The binder covered a patch of the Lactococcus regulatory protein Spx where helices and their adjoining loops presented hydrophobic side chains, exposed backbone and several charged residues. The binder was a nanobody, and all three of its binding loops (CDR1, CDR2 and CDR3) reached this surface.

Spx sequence: MLKIYTISSNQETKEAERWLYAHKVKFIEVDLLKELVSTEEILRIVSLTEHGVEEIVETETRAYTRLNLNFKDLKLEDFMELLEENATLLKVPLMLDEKQLQIGFDEDKMQRFLEKPSKKVTDLEQQEMHTG

Starting nanobody: QWQLVESGGGLVQAGGSLRLSCTASGFTFSDYRNGWYRQTAGNEREWVAFIILSRFTNYADSVKGRFTISRDNAKNTVYLQMNSLKPEDTAVYYCAAEDVFNFSETHWGQGTPVTVSS

Structure prediction before any mutation:
Amino acid sequence: MLKIYTISSNQETKEAERWLYAHKVKFIEVDLLKELVSTEEILRIVSLTEHGVEEIVETETRAYTRLNLNFKDLKLEDFMELLEENATLLKVPLMLDEKQLQIGFDEDKMQRFLEKPSKKVTDLEQQEMHTG
Amino acid sequence: QWQLVESGGGLVQAGGSLRLSCTASGFTFSDYRNGWYRQTAGNEREWVAFIILSRFTNYADSVKGRFTISRDNAKNTVYLQMNSLKPEDTAVYYCAAEDVFNFSETHWGQGTPVTVSS
């Protein structure tokens, strides 16, 4: 089941949800202002990024600017505590299922959530014959 | 300067167990994703397991239920407990540590060979 982490009234999330609805993709919306995201879920999101925590931090917010973060000096445990108090530090929408993460609305990249055998299996993967 | 030192590899019969260790010097694991990868001759390194903050773990499907990754921050050491070993698990096992803030900086060990005889 696809989850969408968002903040209420976010226009990019609305655009993403309209796209998912139009393509008959079911999802659950989680509002970061109403629900705390568990430490384990945040670590799962980070694990699905290509470039680490920096990929999911929204740098154009007052929270980011006022906290004056320097990722080279920041401890991960301290960052997790900051997120509990400052959910707007996260980029939204964050869209993920059990194996994939999409950050922000991008029609081409969101094709990965459309139902296909093995979630958009590439031609190379189809040639492997499923041997160990 | 930093270093990762792997140990615990060797020869073992199928069905047996081994515990791999990887100890860091020159940096601490607390802000790193620790992983184990393995490589057979002629193939790319394959991901096996990783751990973040001694809490979040994930495993490749081929090893789920048989392997357990853990971390001891006081010893700056990550472990891979390998149970119910199969000949297909034969590989050189590499420890990796990746800065969770930016995965482009990966520290690699030199590898420890594991051979599982039938």

None of these nanobodies was made or assayed, so all structures and binding effects are predictions. Each variant was built on and compared with the reference, the best design up to that point. Below, target residues are labelled Spx, and all other residues are the nanobody's.

## Variant 1: positions 56 and 101

The first variant had tryptophan in place of Phe56 and tyrosine in place of Phe101. Phe56, in CDR2, had rested on Spx Leu43 and Arg44. Phe101, in CDR3, had sat among Spx Val53, Phe71, Leu74, Lys75, Leu76 and Phe79, with a backbone hydrogen bond to Spx Glu54.

The pair was predicted to impair binding severely, and no reliable pose emerged. Extra bulk or a hydroxyl in a largely hydrophobic pocket could have been responsible.

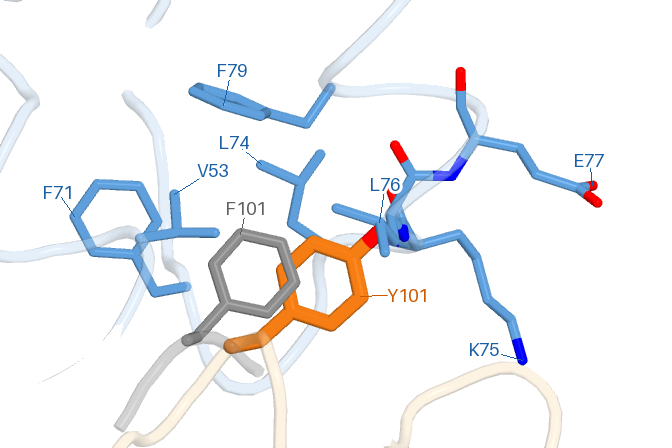
Tyrosine (new, orange) in place of Phe101 (old, gray) is overlaid on the reference pose, with Spx residues including Val53, Phe71 and Phe79 in blue. Each close-up shows one of several predicted models, with close polar atoms joined by dashes; some don't hold up in repeat predictions, and the text doesn't count them.

## Variant 2: positions 53 and 55

CDR2 received isoleucine in place of Leu53 and tyrosine in place of Arg55. Leu53 had touched Spx Leu43, Leu76 and Glu77, while Arg55 had met Spx Thr39 and formed a salt bridge with Spx Glu40.

These replacements were predicted to impair binding. The nanobody could not be placed with confidence, leaving isoleucine's branching near the backbone and the lost charge as possible causes.

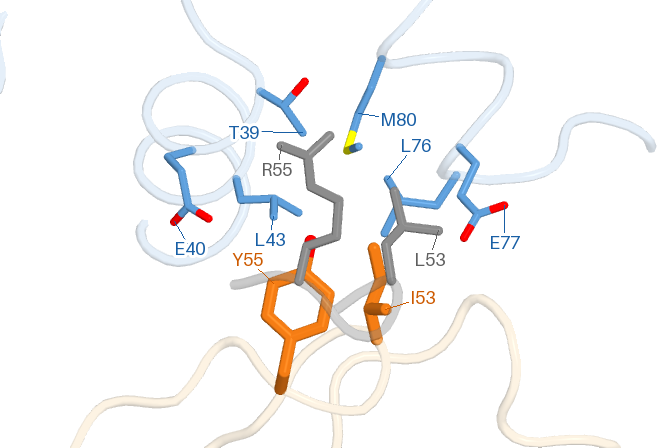
Isoleucine in place of Leu53 and tyrosine in place of Arg55 appear with Spx Thr39, Glu40, Leu43 and Leu76.

## Variant 3: positions 55 and 56

Serine in place of Arg55 removed the partner of Spx Glu40, and glutamine in place of Phe56 removed the ring lying on Spx Leu43 and Arg44.

Impaired binding was predicted, with no dependable pose. The polar replacements may have covered this helix less well, though their effects could not be separated.

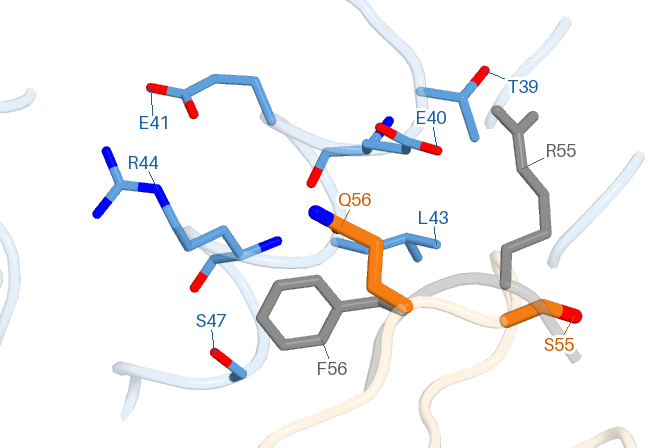
Serine in place of Arg55 and glutamine in place of Phe56 are overlaid on the reference pose near Spx Glu40, Leu43 and Arg44.

## Variant 4: positions 53 and 55

This variant carried methionine in place of Leu53 and asparagine in place of Arg55. The leucine had contacted Spx Leu43, Leu76 and Glu77, and the arginine Spx Thr39 and Glu40.

Together they were predicted to improve binding, and the variant became the reference. Met53 lay against Spx Leu43 and Leu76, Asn55 made no lasting contact, and Phe56 now reached Spx Glu40. Flexible methionine may have fitted the leucines well enough to offset the lost salt bridge, but neither replacement was tried alone.

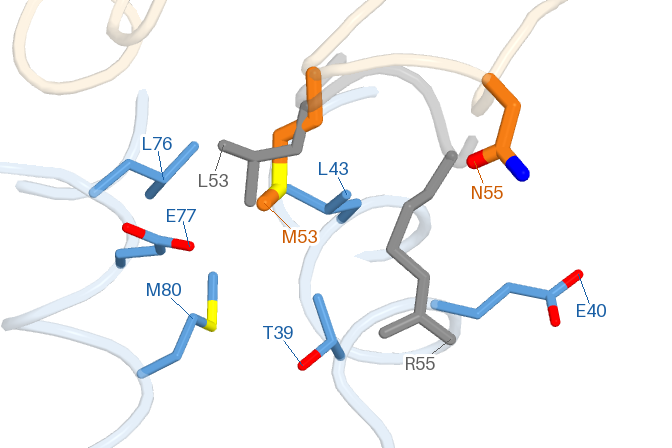
Methionine in place of Leu53 and asparagine in place of Arg55 are shown with Spx Glu40, Leu43, Leu76 and Met80.

## Variant 5: position 31

CDR1 took asparagine in place of Asp31, which had touched Spx Lys75 and hydrogen-bonded to the backbone of Spx Leu76.

The replacement was predicted to improve binding and was kept. Asn31 bonded to the backbone of Spx Leu74 and Leu76 and rested against Spx Lys75 and Leu76. An amide can donate hydrogen bonds as well as accept them, which probably suited this exposed backbone better than a carboxylate did.

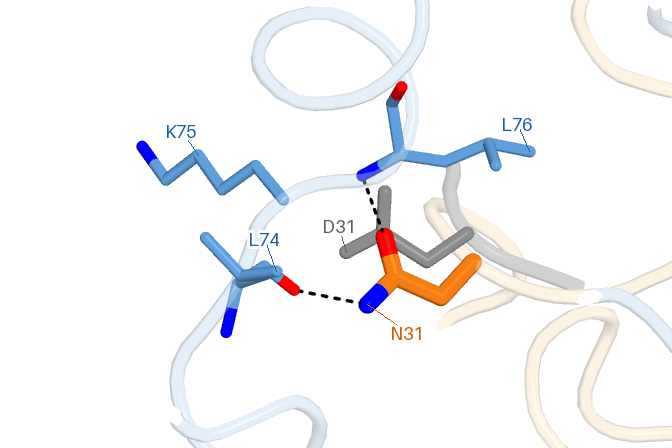
Asparagine in place of Asp31 is shown beside Spx Leu74, Lys75 and Leu76.

## Variant 6: position 100

Next came phenylalanine in place of Val100, a CDR3 residue that had touched Spx Leu76 and paired its backbone with that of Spx Val53.

The prediction was for greatly impaired binding. No trustworthy pose resulted, perhaps because the ring was too large for a spot where the backbones ran close together.

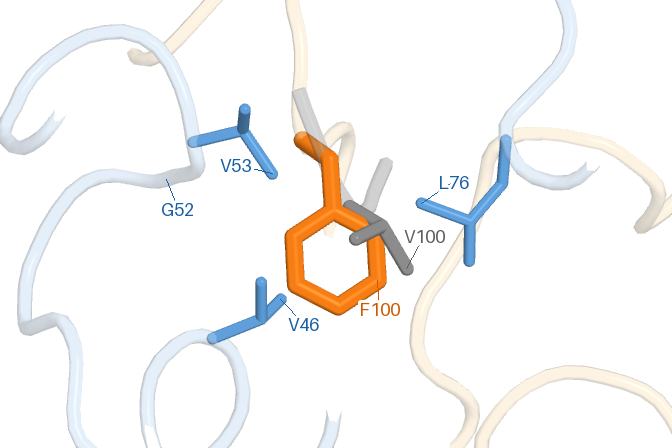
Phenylalanine in place of Val100 appears with Spx Val46, Gly52, Val53 and Leu76.

## Variant 7: position 30

Proline in place of Ser30 altered a CDR1 residue that had only grazed Spx Leu76.

Predicted binding was essentially unchanged, and the reference kept serine. Proline made the same marginal contact, suggesting that this edge position asked little of its side chain.

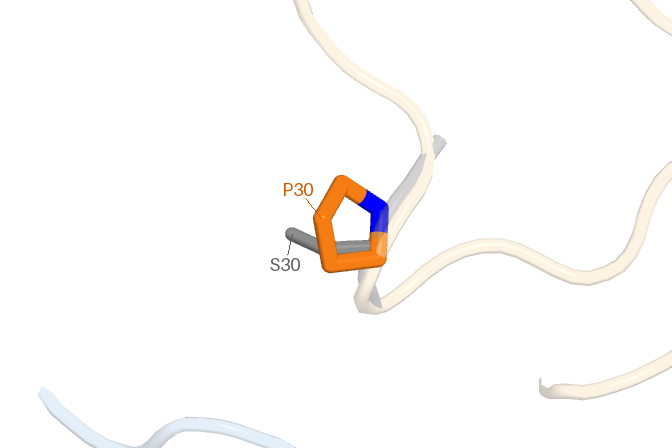
Proline in place of Ser30 is shown with no Spx residue near enough to draw.

## Variant 8: positions 50 and 101

Threonine in place of Phe50 accompanied tyrosine in place of Phe101. Phe50, in CDR2, had leaned on Spx Ser47, and Phe101 had filled the pocket around Spx Val53, Phe71 and Phe79.

The combination was predicted to impair binding sharply. Thr50 had no stable contact, and Tyr101 met only Spx Leu76, by packing and a backbone hydrogen bond. Asn31 also stopped resting on that leucine. The emptied pocket was a plausible cause, although either replacement could have contributed.

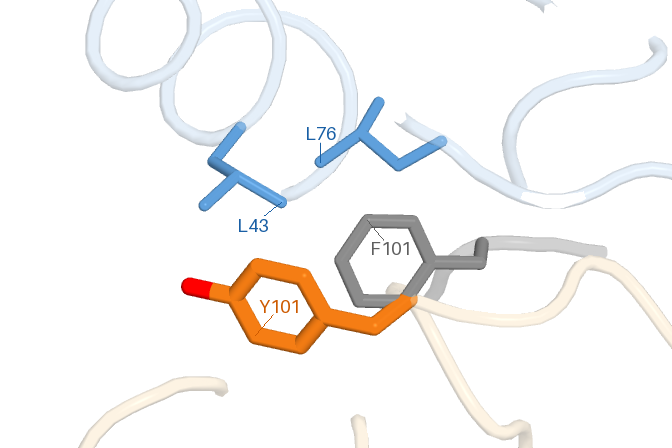
Tyrosine in place of Phe101 appears near Spx Leu43 and Leu76, with the reference overlaid on the new pose.

## Variant 9: positions 31 and 103

The replacements were isoleucine in place of Asn31 and leucine in place of Phe103. Asn31 had bonded to the backbone of Spx Leu74 and Leu76. Phe103, in CDR3, had lain along Spx Glu50, His51 and Gly52, with a backbone bond to the histidine.

Binding was predicted to be heavily impaired, and the pose was uncertain. Isoleucine cannot form the amide's hydrogen bonds and leucine offers the loop no flat ring, so both may have mattered.

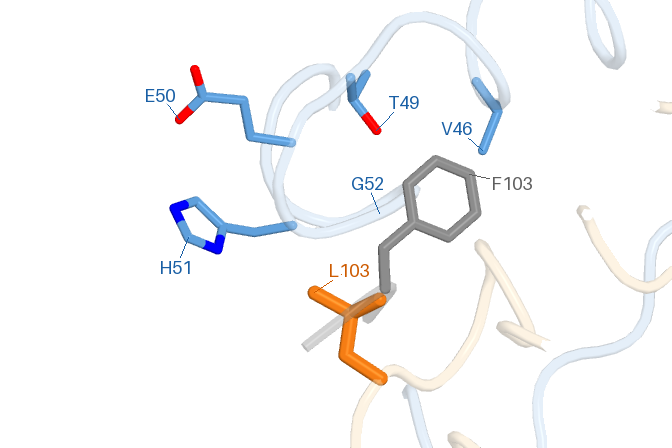
Leucine in place of Phe103 is shown with Spx Val46 and the Spx loop from Thr49 to Gly52.

## Variant 10: positions 30 and 55

Aspartate in place of Ser30 was combined with arginine in place of Asn55. The serine had brushed Spx Leu76, and the asparagine had lacked a consistent partner.

Improved binding was predicted, and both were carried forward. Arg55 lay against Spx Thr39 and Glu40 and restored the salt bridge, while Met53 gained contact with Spx Met80. Since Asp30 remained peripheral, the arginine seemed the likelier contributor, though it was not isolated.

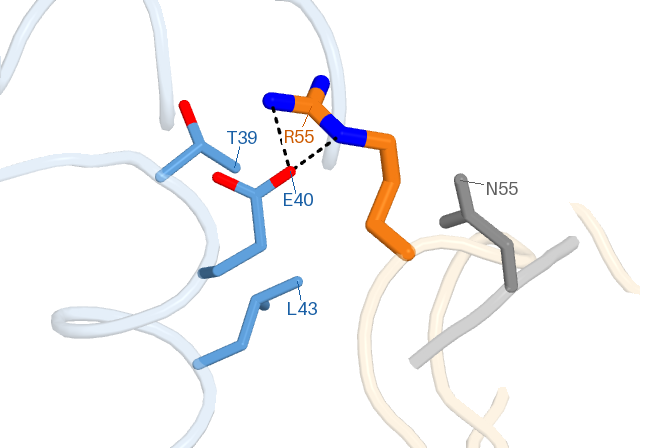
Arginine in place of Asn55 appears beside Spx Thr39, Glu40 and Leu43.

## Variant 11: positions 56 and 101

This variant had glutamate in place of Phe56, which had covered Spx Leu43 and Arg44, and tyrosine in place of Phe101, the pocket's occupant.

It was predicted to impair binding greatly. Glu56 kept those neighbours and hydrogen-bonded to Spx Ser47. Tyr101 stayed in the pocket and bonded to the backbone of Spx Leu74 and Lys75, but both it and Asn31 lost their packing against Spx Leu76. Ile52 traded Spx Leu43 for Spx Ser47. The added hydrogen bonds apparently did not repay the lost hydrophobic contact and the burial of polar groups.

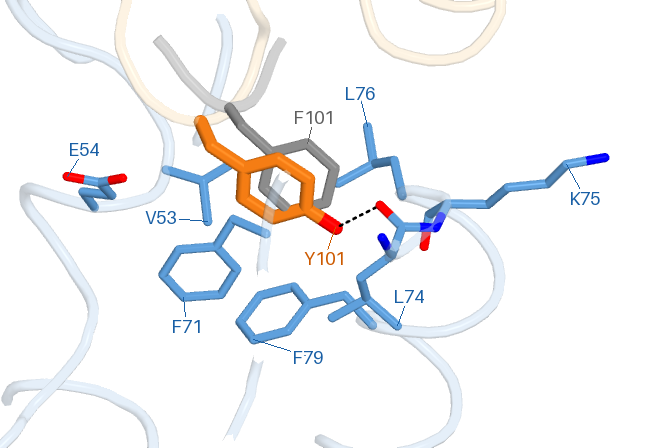
Tyrosine in place of Phe101 is shown among Spx Val53, Phe71, Leu74, Lys75, Leu76 and Phe79.

## Variant 12: position 53

Histidine in place of Met53 changed the side chain lying against Spx Leu43, Leu76, Glu77 and Met80.

On its own, this was predicted to impair binding severely. His53 kept all but Spx Glu77, and Ile52 gained Spx Ser47, yet Phe101 lost its contact with Spx Phe79 and its backbone bond to Spx Glu54. A rigid, polar ring may have fitted this hydrophobic patch poorly enough to disturb CDR3.

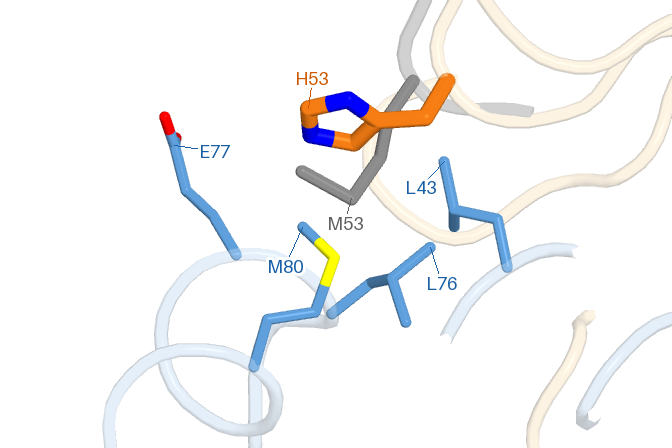
Histidine in place of Met53 appears with Spx Leu43, Leu76, Glu77 and Met80.

## Variant 13: position 101

CDR3 took lysine in place of Phe101, which had filled the pocket while pairing with the backbone of Spx Val53 and Glu54.

A large impairment of binding was predicted, and no convincing pose was found. Losing the ring and putting a charge among hydrophobic side chains were the probable costs.

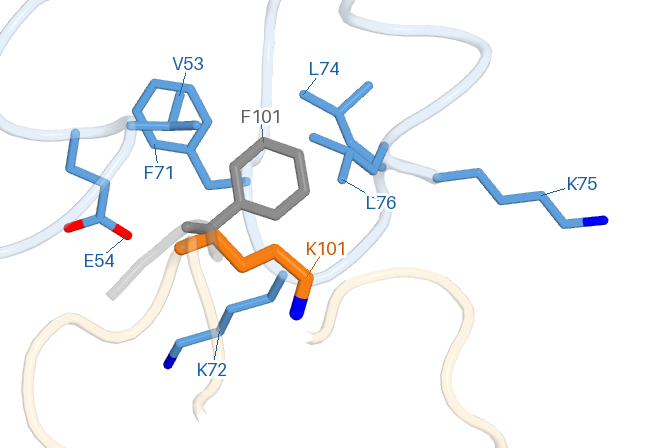
Lysine in place of Phe101 is overlaid on the reference pose near Spx Val53, Phe71, Leu74 and Leu76.

## Variant 14: position 103

The replacement was tryptophan in place of Phe103, which had touched Spx Val46, His51 and Gly52 and made a backbone bond to the histidine.

It was predicted to improve binding and entered the reference. Trp103 gave up that bond but kept the packing, extended it to Spx Glu50, and hydrogen-bonded to the backbone and side chain of Spx Thr49. The indole probably suited this loop by combining a broader face with an NH donor.

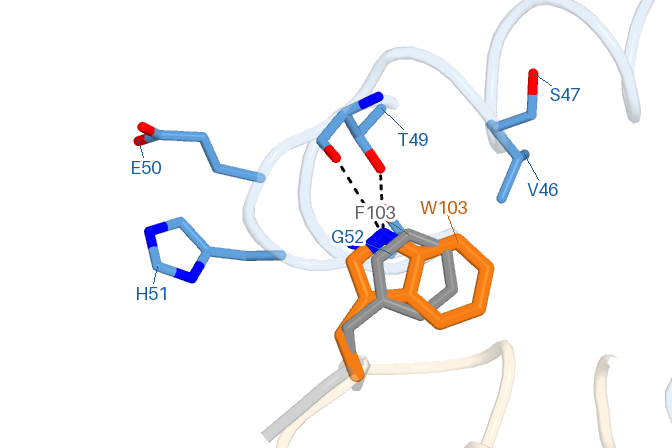
Tryptophan in place of Phe103 is shown with Spx Val46, Thr49, Glu50, His51 and Gly52.

## Variant 15: positions 50 and 103

Asparagine in place of Phe50 came with tyrosine in place of Trp103. Phe50 had rested on Spx Ser47, and Trp103 had spanned Spx Val46 and Thr49 through Gly52.

The predicted effect was to impair binding greatly. Tyr103 touched only Spx Glu50 and His51, and Asn31 and Arg55 lost some packing. Asn50 and Arg33 bonded to the backbone of Spx Ser47, and Arg33 also to that of Spx Thr49, but these polar contacts seemed a poor exchange for the aromatic coverage.

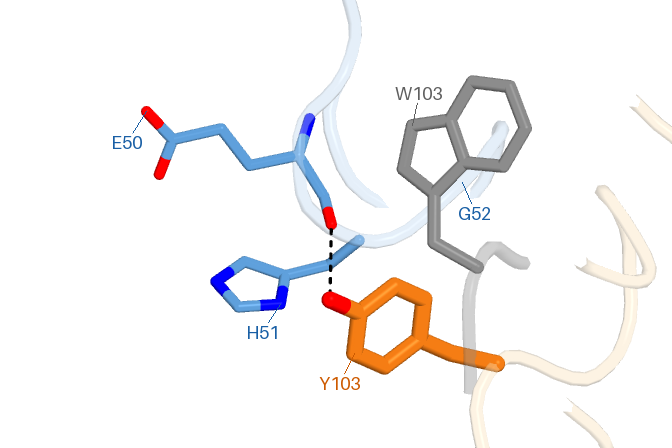
Tyrosine in place of Trp103 appears near Spx Glu50, His51 and Gly52, with the reference overlaid on the new pose.

## Variant 16: positions 55 and 103

Glutamate in place of Arg55 reversed the charge facing Spx Glu40, and proline in place of Trp103 removed the indole bonded to Spx Thr49.

This pairing was predicted to impair binding severely. The pose shifted, Glu55 found no steady partner, and Pro103 touched only Spx His51 and Gly52. Arg33 and Ile52 gained new contacts, but Phe101 lost its backbone bond to Spx Val53. Charge repulsion and reduced loop coverage may both have contributed.

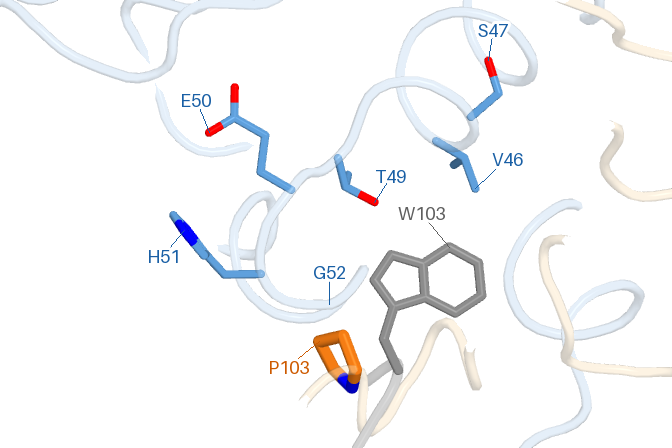
Proline in place of Trp103 is shown with Spx Val46, Thr49, His51 and Gly52.

## Variant 17: positions 53 and 103

Leucine in place of Met53 and phenylalanine in place of Trp103 brought back starting residues. The methionine's contacts had included Spx Met80, and the tryptophan's Spx Thr49 and Glu50.

Greatly impaired binding was predicted. Those contacts disappeared, although Phe103 regained the backbone bond to Spx His51. The result agreed with variant 14 and suggested, without isolating it, that methionine's reach also mattered.

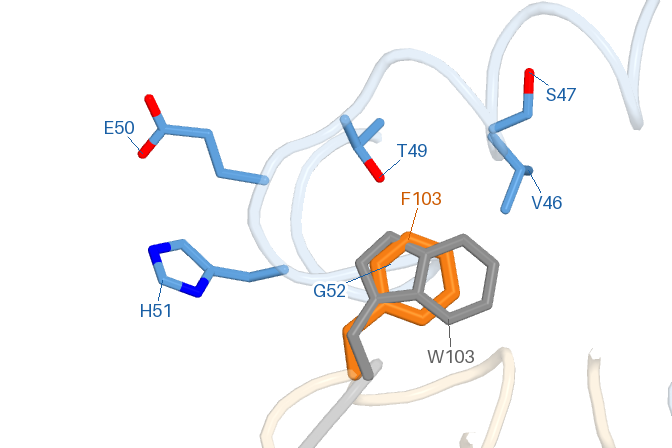
Phenylalanine in place of Trp103 appears with Spx Val46, Thr49, Glu50 and His51.

## Variant 18: positions 30 and 52

This variant had arginine in place of Asp30, which had skimmed Spx Lys75 and Leu76, and proline in place of Ile52, which had rested on Spx Leu43.

The replacements were predicted to impair binding sharply, and no reliable pose remained to explain why. Proline may have distorted CDR2, but an effect of the arginine could not be excluded.

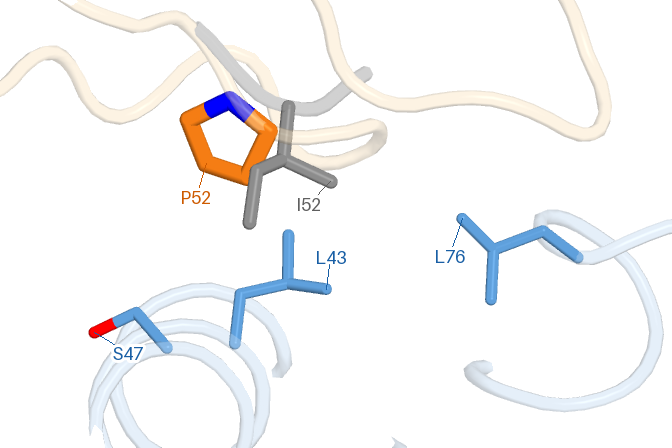
Proline in place of Ile52 is overlaid on the reference pose near Spx Leu43, Ser47 and Leu76.

## The final reference

Variant 14 was the best design overall. It differed from the start by Asp30, Asn31, Met53 and Trp103, which together were predicted to improve binding greatly, and its interface was modelled with confidence.

Final nanobody: QWQLVESGGGLVQAGGSLRLSCTASGFTFDNYRNGWYRQTAGNEREWVAFIIMSRFTNYADSVKGRFTISRDNAKNTVYLQMNSLKPEDTAVYYCAAEDVFNWSETHWGQGTPVTVSS

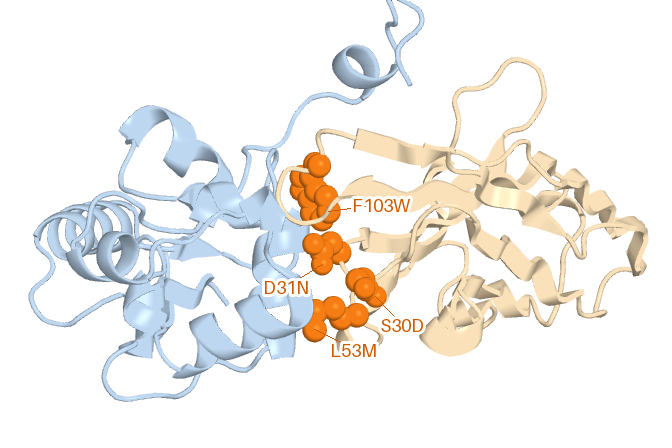
The final complex shows Spx in pale blue and the nanobody in pale orange, with side chains that differ from the start as orange spheres.

## What Spx asked of a binder

In CDR3, the predictions favored phenylalanine at 101 for the pocket around Spx Val53, Phe71 and Phe79, compact valine at 100 where the backbones paired, and tryptophan at 103 along Spx Thr49 to Gly52. In CDR1, they favored an amide at 31 facing the backbone of Spx Leu74 and Leu76, while position 30 accepted serine, proline or aspartate.

In CDR2, the preferred design set flexible, hydrophobic Met53 against Spx Leu43, Leu76 and Met80, with Phe50, Ile52 and Phe56 covering the helix from Spx Leu43 to Ser47. Arg55 paired with Spx Glu40, although one improved variant did without it. Evidence for positions 50, 52, 55 and 56 came only from paired replacements.

The predictions disfavored a bulky ring at 100, lysine at 101 and histidine at 53, as well as every combination containing tyrosine at 101 or a nonaromatic residue at 103. New hydrogen bonds went with better predicted binding where the existing packing survived, and with worse where they came at its expense.